# Mutating a nanobody against a bacterial rhodanese domain

The starting design is a 123-residue nanobody that rests against a bacterial rhodanese domain-containing protein, mainly through its third binding loop, CDR3. Every structure and effect described here is predicted, and none comes from a binding measurement.

Target sequence: MQAPPVHQRDFIMVFRNILPLVMNLESISTEELNGILAQENVHVFDMNDSSRWQQTHIPGAQNLDPNSISESDLNADKNSTLVFYCSNPMCRKAPNAAKKVKGMGFNDVRVLSAGITGWMSDGYEVEAA

Starting nanobody: QVQLVESGGGLAKPGGSLRLSCVATGTISSIYNMGWYRQAPGKDRELVAEISSRGITKYADSVKGRFTISRDDAKNAVYLQMSDLKSEDTAVYYCNILEFLPFDDDFEIYNYWGQGTRVTVSS

Predicted complex (target, then binder):
């Protein structure tokens, strides 16, 4: 199956991984994240505003302020899998947060570029607070 | 503004069949879940059936094996095929659609309800 042409306006969001690719960040697909979400060593961080996180978030995701993340906020060892997401593939909050967290020495930092809207578009379960 | 239009309700005899339809009017971007709820007089609204964008269905125990939900994303429509109708199925049936809208670095969530279509099952 061929990917849709990039020049079509309706498909500007088809390439979910452009931002992490150009930032040299690891990405994770919605399918892969759904498959590992229940593992104790997987920590998912929602970079959306608190009001958005309250409306809908990936099950178990912690809401953190992307502009003030400290190592203690993550509450995870350096070999845990840390996944960051925000709204959609054009959102820079999650890639920026992931870059900062890699700089703190975490070894497995990934971006869900699809964001919460891609997660919902792919039909995976959400929580509300 | 999106509006949901239900149709297909009416009077049926026990053991009969009806097919409910719900079509979203207006511009709608991305639909998450679609479903049917019902409310009998003096009762709380209850889930009847729900279908995810992946086609995963959930049914109330009281309708399992008798009702079938389906969706047509090209038409922004959800359907409820009701078979082996019983008097306890008498209610106003409401469709429900959840829309989400990504934009810039944010998003919106919209939860739409129809006006209802009456189903009456009596001998």
């Amino acid at each position: 199956m061929q990917a849709p042409p990039v020049h079509q306006r309706d498909f500007i969001m088809v390439f979910r991984n452009i931002l992490p690719l150009v930032m040299n960040l690891e990405s994770i697909s919605t399918e892969e994240l759904n498959g590992i979400l229940a593992q104790e060593n997987v920590h998912v961080f929602d970079m959306n505003d608190s009001s958005r996180w309250q409306q809908t978030h990936i099950p178990g995701a912690q809401n953190l302020d992307p502009n003030s993340i400290s190592e203690s906020d993550l509450n995870a060892d350096k070999n845990s899998t840390l996944v960051f997401y925000c709204s959609n593939p054009m959102c820079r909050k999650a890639p920026n947060a992931a870059k900062k967290v890699k700089g703190m020495g975490f070894n497995d930092v990934r971006v869900l570029s699809a964001g919460i809207t891609g997660w919902m578009s792919d039909g995976y379960e959400v929580e509300a607070a | 503004q999106v509006q949901l239009v239900e149709s297909g309700g009416g009077l049926a005899k026990p053991g009969g069949s009806l097919r409910l339809s719900c079509v979203a009017t207006g511009t709608i971007s991305s639909i998450y879940n679609m479903g049917w709820y019902r409310q009998a007089p003096g009762k709380d609204r209850e889930l009847v059936a729900e279908i995810s964008s992946r086609g995963i269905t959930k049914y109330a125990d009281s309708v399992k094996g008798r009702f079938t939900i389906s969706r047509d994303d090209a038409k922004n429509a959800v359907y409820l095929q009701m078979s082996d109708l019983k008097s306890e199925d008498t209610a106003v049936y409401y469709c429900n659609i959840l829309e989400f809208l990504p934009f810039d670095d944010d998003f919106e969530i919209y939860n739409y309800w129809g006006q209802g279509t009456r189903v009456t099952v009596s001998s």

Residues are numbered sequentially along each chain, not by an antibody scheme. In CDR3, Phe100 and Phe107 lie against the target helix that includes Ile116 to Asp122, while Asp106 and Glu108 form salt bridges with target Arg52. CDR1 and CDR2 meet the end of that helix and the loop beyond it. Each design is compared with the parent sequence, meaning the best one so far.

## Tyrosine 32 to lysine and isoleucine 56 to arginine

In CDR1, Tyr32 touches target Met120 and Val126 and hydrogen-bonds to the Tyr124 backbone. Ile56, in CDR2, has no stable partner. With both mutated, the design comes out far ahead in the prediction and becomes the parent sequence.

The nanobody shifts. Lys32 makes no lasting contact, but Arg56 bonds to the backbone of target Gly123 and leans on Tyr124. Binder Asn33 and Ser53 gain hydrogen bonds to the target backbone at Met120 and Ser121, respectively. This new seating may explain the gain, though neither mutation can be credited alone.

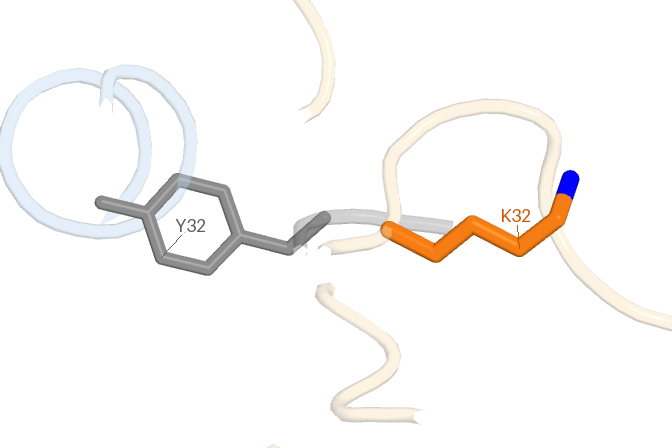
Tyrosine 32 to lysine, with the old binder laid onto the new pose: old side chain gray, new orange, and no target residue (otherwise blue) near enough to draw. Only one of the repeated predictions is pictured each time, with dashes for its possible hydrogen bonds; some don't hold up in repeat predictions, and the text doesn't count them.

## Asparagine 33 to threonine

The binder's Asn33 bonds to the backbone of target Met120 and touches Ser121. Threonine makes the nanobody far less likely to bind, by the model. No reliable pose emerges, perhaps because the shorter, branched side chain cannot reproduce that hydrogen bond.

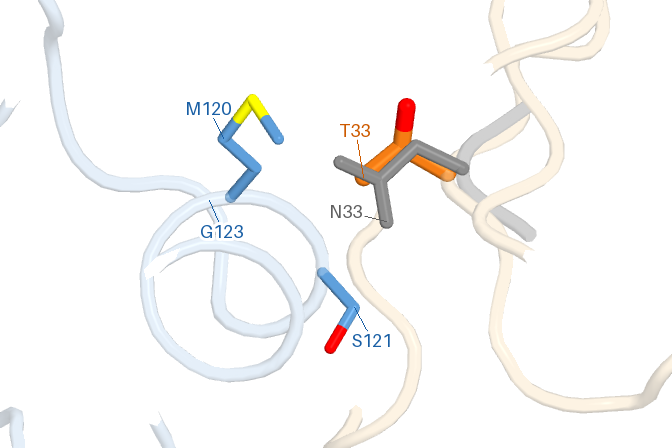
Asparagine 33 to threonine, beside target Met120, Ser121 and Gly123.

## Isoleucine 31 to leucine

Ile31 of CDR1 rests on target Met13. The leucine design is superior by the score and is carried forward. Leu31 keeps Met13 and also reaches target Ser121, while binder Leu101 picks up target Arg9. Moving the side chain's branch point outward may improve the fit.

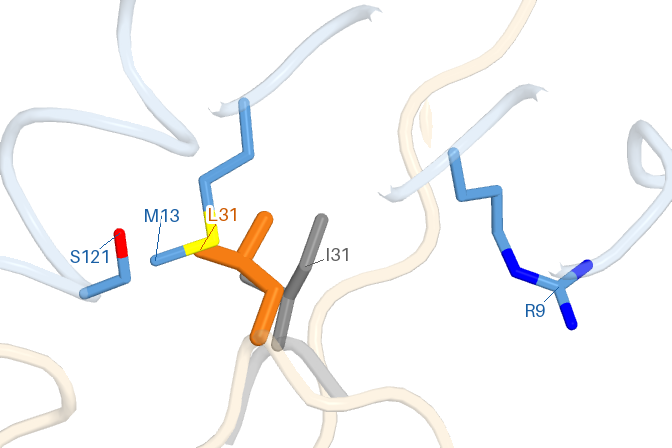
Isoleucine 31 to leucine, with target Arg9, Met13 and Ser121.

## Phenylalanine 100 to leucine and phenylalanine 107 to aspartate

Binder Phe100 covers target Met120 and Ser121, and binder Phe107 nestles among target Arg52, Thr56, Ser87, Ile116 and Thr117. The double mutation falls far behind in the prediction. The model cannot place the nanobody with confidence, plausibly because two large nonpolar rings are gone, but their shares cannot be separated here.

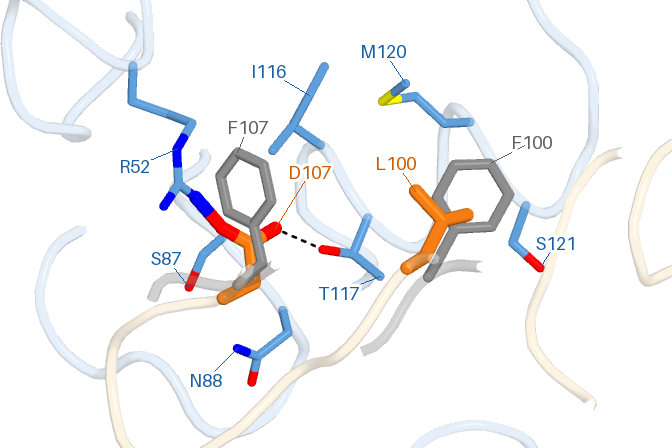
Phenylalanine 100 to leucine and phenylalanine 107 to aspartate, amid target residues including Arg52, Thr117 and Met120.

## Asparagine 33 to glutamine

This mutation lengthens the binder side chain that bonds to target Met120 by one carbon. By the score, the result is inferior. Gln33 holds no consistent contact, suggesting that the amide must sit at a particular distance from the backbone.

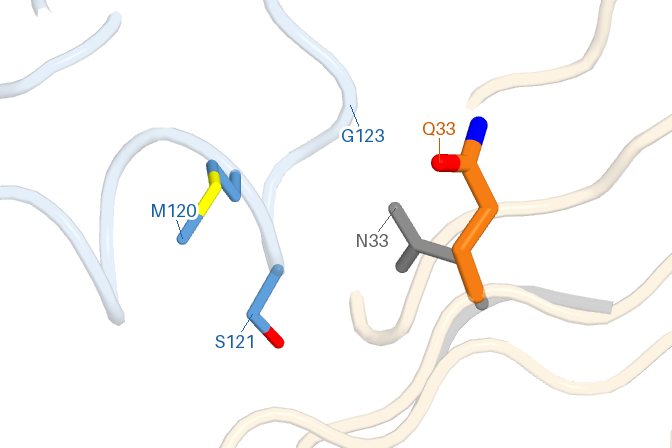
Asparagine 33 to glutamine, near target Met120, Ser121 and Gly123.

## Serine 52 to histidine

Ser52 of CDR2 touches target Asp122 and bonds to its backbone. The model rates the histidine design less likely to bind. His52 lies against Asp122 and Gly123 without the hydrogen bond, and CDR3 loses contacts with target Arg9 and Thr117. The ring may be too bulky for this spot.

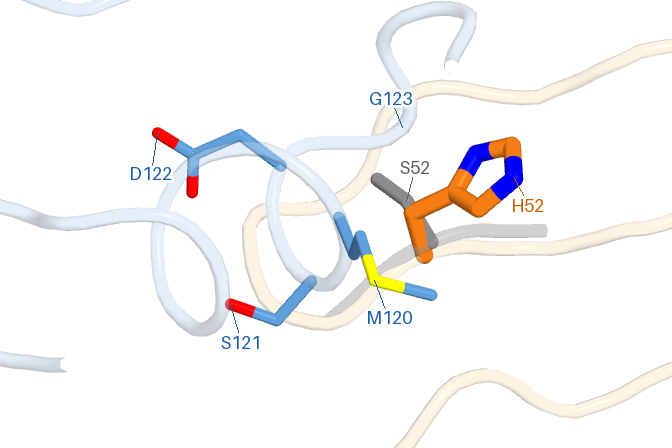
Serine 52 to histidine, alongside target Met120 through Gly123.

## Serine 53 to asparagine

Binder Ser53 touches target Ser121, and their backbones share a hydrogen bond. Asparagine comes out ahead in the prediction and joins the parent sequence.

Asn53 keeps the backbone bond and adds a side-chain bond to Ser121. Its neighbors Ser52 and Arg54 now bond to the Ser121 backbone too, and Arg54 reaches target Ile12. This network seems to outweigh losses in CDR1, where Ser30 releases target Asp10 and Leu31 leaves Met13 and Ser121.

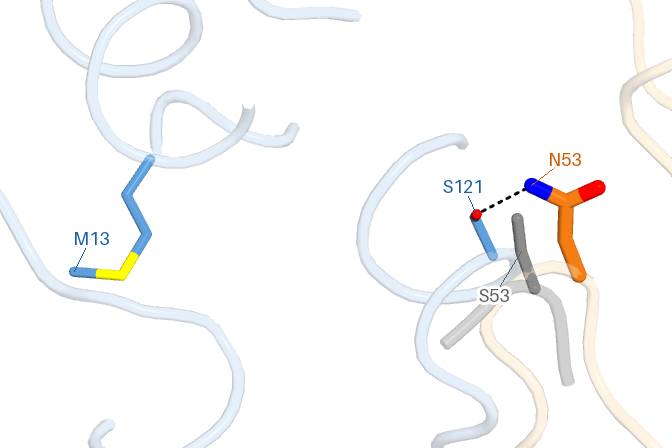
Serine 53 to asparagine, with target Met13 and Ser121.

## Phenylalanine 107 to serine

The binder's Phe107 is surrounded by target Asn48, Arg52, Thr56, Ser87, Ile116 and Thr117. With serine, the design is far inferior by the score. The nanobody moves, Ser107 only grazes target Met90 and Cys91, and CDR2 loses bonds to Ser121. The ring probably anchors the whole pose.

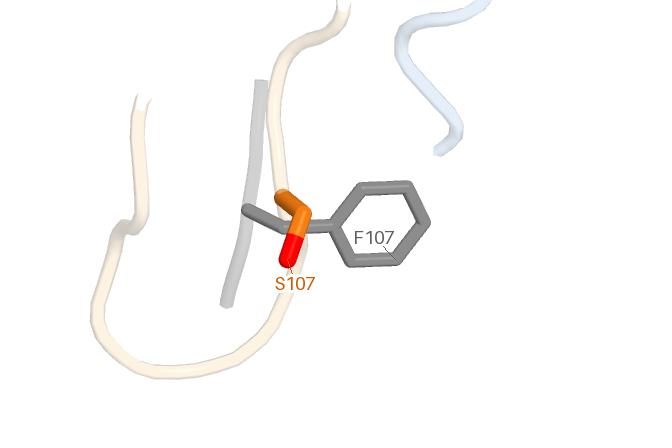
Phenylalanine 107 to serine, with the old binder overlaid on the new pose and no target residue close enough to show.

## Phenylalanine 100 to asparagine

Here a small amide replaces the binder ring lying over target Met120 and Ser121. The prediction puts this design far behind. It yields no dependable pose, likely because a polar group is a poor partner for methionine's greasy side chain.

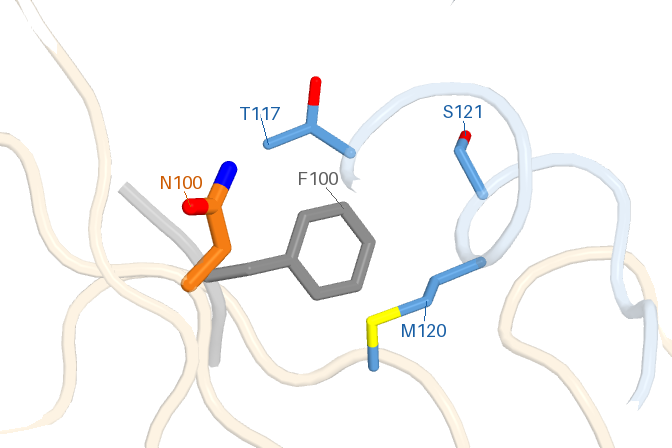
Phenylalanine 100 to asparagine, facing target Thr117, Met120 and Ser121.

## Arginine 56 to histidine and glutamate 108 to aspartate

Binder Arg56 lies along target Gly123 and Tyr124, while binder Glu108 now only brushes target Arg52. Mutating both leaves the nanobody much less likely to bind, by the model.

His56 bonds to the backbone of target Asp122, and Asp108 forms a salt bridge with Arg52. Lost packing against target Gly123, Tyr124 and Ile12 may matter more, but the contacts do not readily explain so large a drop.

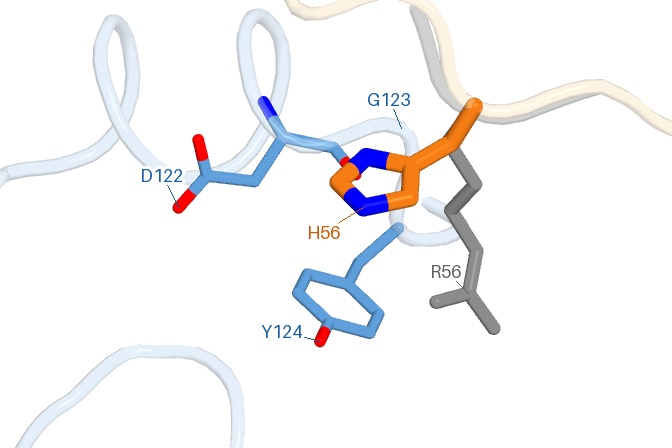
Arginine 56 to histidine, beside target Asp122, Gly123 and Tyr124.

## Aspartate 105 to asparagine

Asp105 of CDR3 sits against target Cys91 and Lys93. Its neutral counterpart comes out about level in the prediction, so the parent sequence stays. Asn105 keeps both contacts and adds a bond to the backbone of target Arg92, suggesting that the charge is dispensable or that the new bond offsets its loss.

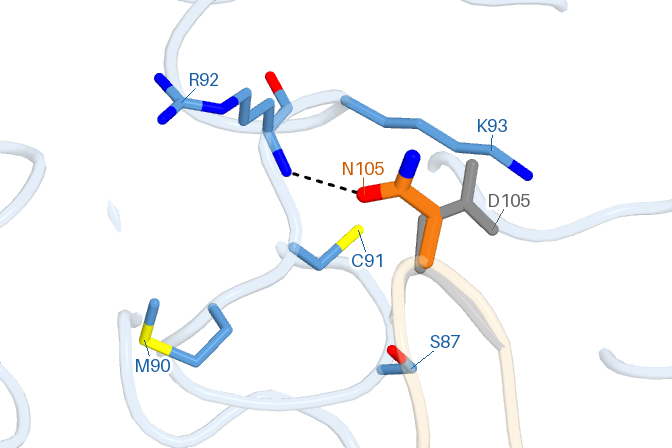
Aspartate 105 to asparagine, with target Ser87 and Met90 through Lys93.

## Phenylalanine 100 to glutamine

Glutamine offers a longer amide where binder Phe100 meets target Met120 and Ser121. This design is markedly inferior by the score. Gln100 only skims those residues and Thr117, and binder Leu98 comes into contact with Met120. A flexible polar chain apparently cannot replace the ring's broad face.

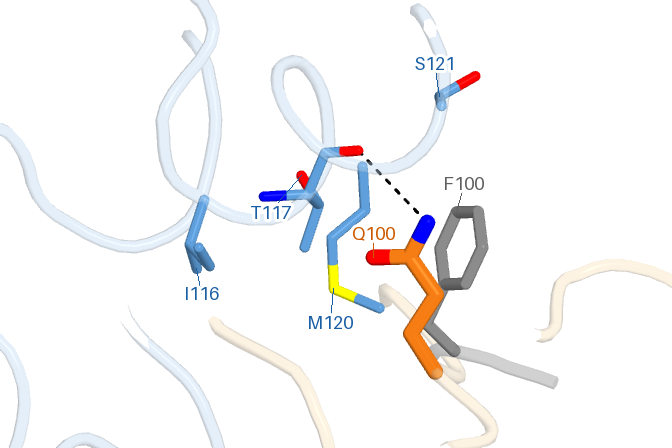
Phenylalanine 100 to glutamine, near target Ile116, Thr117, Met120 and Ser121.

## Asparagine 33 to isoleucine

Binder Asn33, still bonded to the backbone of target Met120, becomes hydrophobic. The design lands far behind in the prediction. Ile33 touches Met120, but the pose changes and binder Arg54 loses target Ile12 and Ser121. Nonpolar contact seems no substitute for the hydrogen bond.

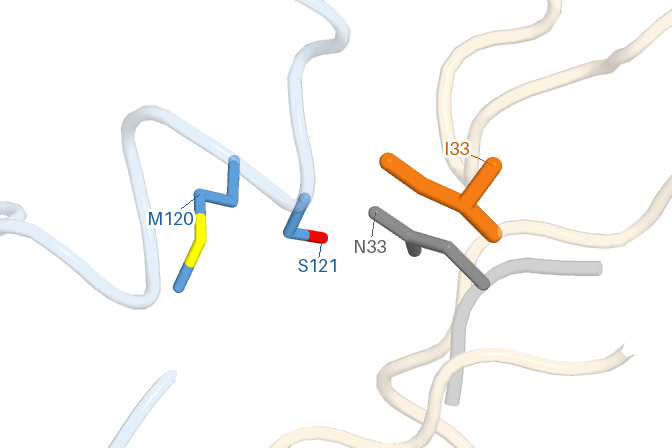
Asparagine 33 to isoleucine, with target Met120 and Ser121.

## Phenylalanine 100 to proline

Proline puts a compact ring in place of binder Phe100, over target Met120 and Ser121. By the model, binding becomes far less likely. Pro100 still touches both, plus Thr117, so its contacts alone do not explain the drop. It may cover less surface or constrain the loop, and binder Arg54 also loses its hold on Ser121.

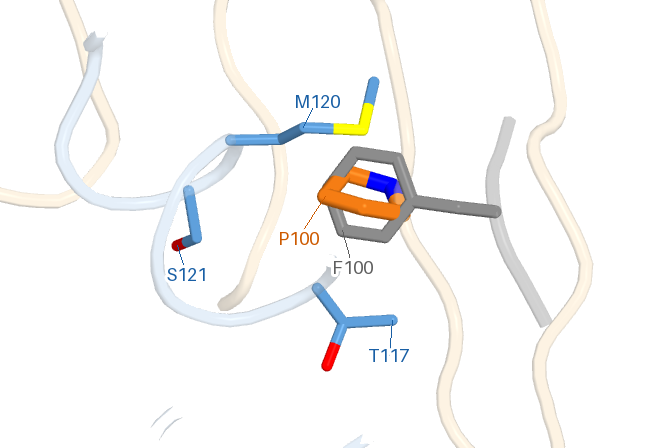
Phenylalanine 100 to proline, against target Thr117, Met120 and Ser121.

## Aspartate 106 to tyrosine

Binder Asp106 forms a salt bridge with target Arg52 and bonds through its backbone to Ser87. Tyrosine proves inferior by the score. The backbone bond survives, but the charge pair is lost, and new CDR3 contacts with target Asn88 and Gln55 apparently fail to compensate.

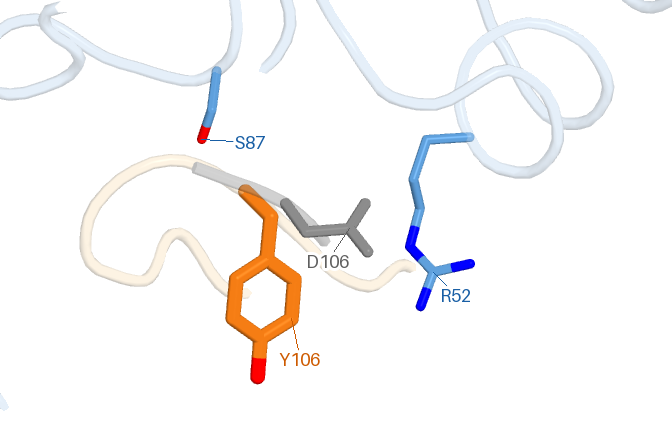
Aspartate 106 to tyrosine, beside target Arg52 and Ser87.

## Asparagine 33 to alanine

Alanine removes the amide linking binder Asn33 to the backbone of target Met120. This design trails far behind in the prediction, with no trustworthy pose. Since alanine is unlikely to crowd anything, the missing hydrogen bond is the probable cause.

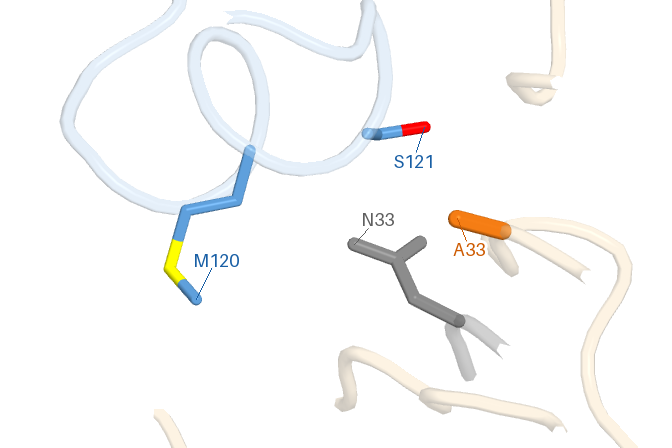
Asparagine 33 to alanine, near target Met120 and Ser121.

## Arginine 54 to isoleucine and isoleucine 109 to glutamate

Binder Arg54 touches target Ile12, Ser121 and Asp122 and shares a backbone bond with Ser121. Binder Ile109 rests on target Thr56 and Met120. Together, the mutations make binding less likely, by the model.

In a shifted pose, Ile54 keeps only Asp122 and Glu109 hardly reaches Met120. CDR1 regains some contacts, but CDR2 loses bonds to Ser121. Either the disrupted network or a charge beside methionine could be responsible.

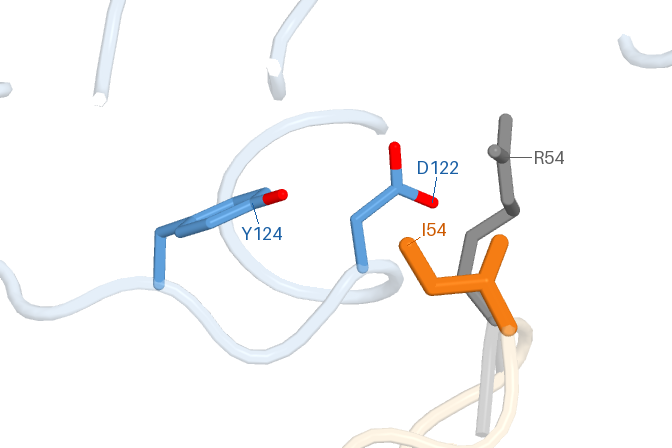
Arginine 54 to isoleucine, with the old binder laid onto the new pose near target Asp122 and Tyr124.

## What this target wants from a binder

The best design, far ahead of the start in the prediction, combines isoleucine 31 to leucine, tyrosine 32 to lysine, serine 53 to asparagine and isoleucine 56 to arginine. Its interface is modelled with confidence.

Final nanobody: QVQLVESGGGLAKPGGSLRLSCVATGTISSLKNMGWYRQAPGKDRELVAEISNRGRTKYADSVKGRFTISRDDAKNAVYLQMSDLKSEDTAVYYCNILEFLPFDDDFEIYNYWGQGTRVTVSS

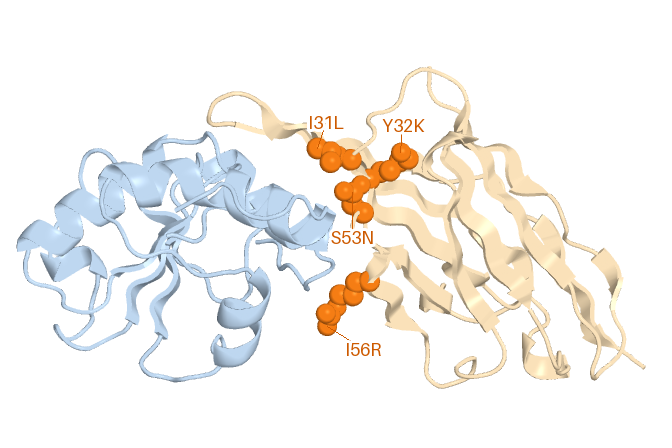
The final complex, with the target pale blue, the binder pale orange and the mutated side chains as orange spheres.

The predictions favor phenylalanine at binder positions 100 and 107, one covering target Met120 and the other lodged between Arg52 and the helix at Ile116 and Thr117. Nearby, they prefer a negative charge at position 106 for target Arg52, while position 105 accepts aspartate or asparagine.

At the end of the helix, they favor precisely placed hydrogen bonds from compact polar side chains: binder Asn33 to the backbone of target Met120, and binder Ser52 and Asn53 to target Ser121. Arginines at binder positions 54 and 56 and isoleucine at 109 add packing, though they are only tested in paired mutations. The salt bridge from binder Lys58 to target Glu125 is untested.

The changes to avoid, by the model, are smaller or polar replacements for either phenylalanine, a bulky ring at position 52, and substitutions at Asn33, where even glutamine falls short.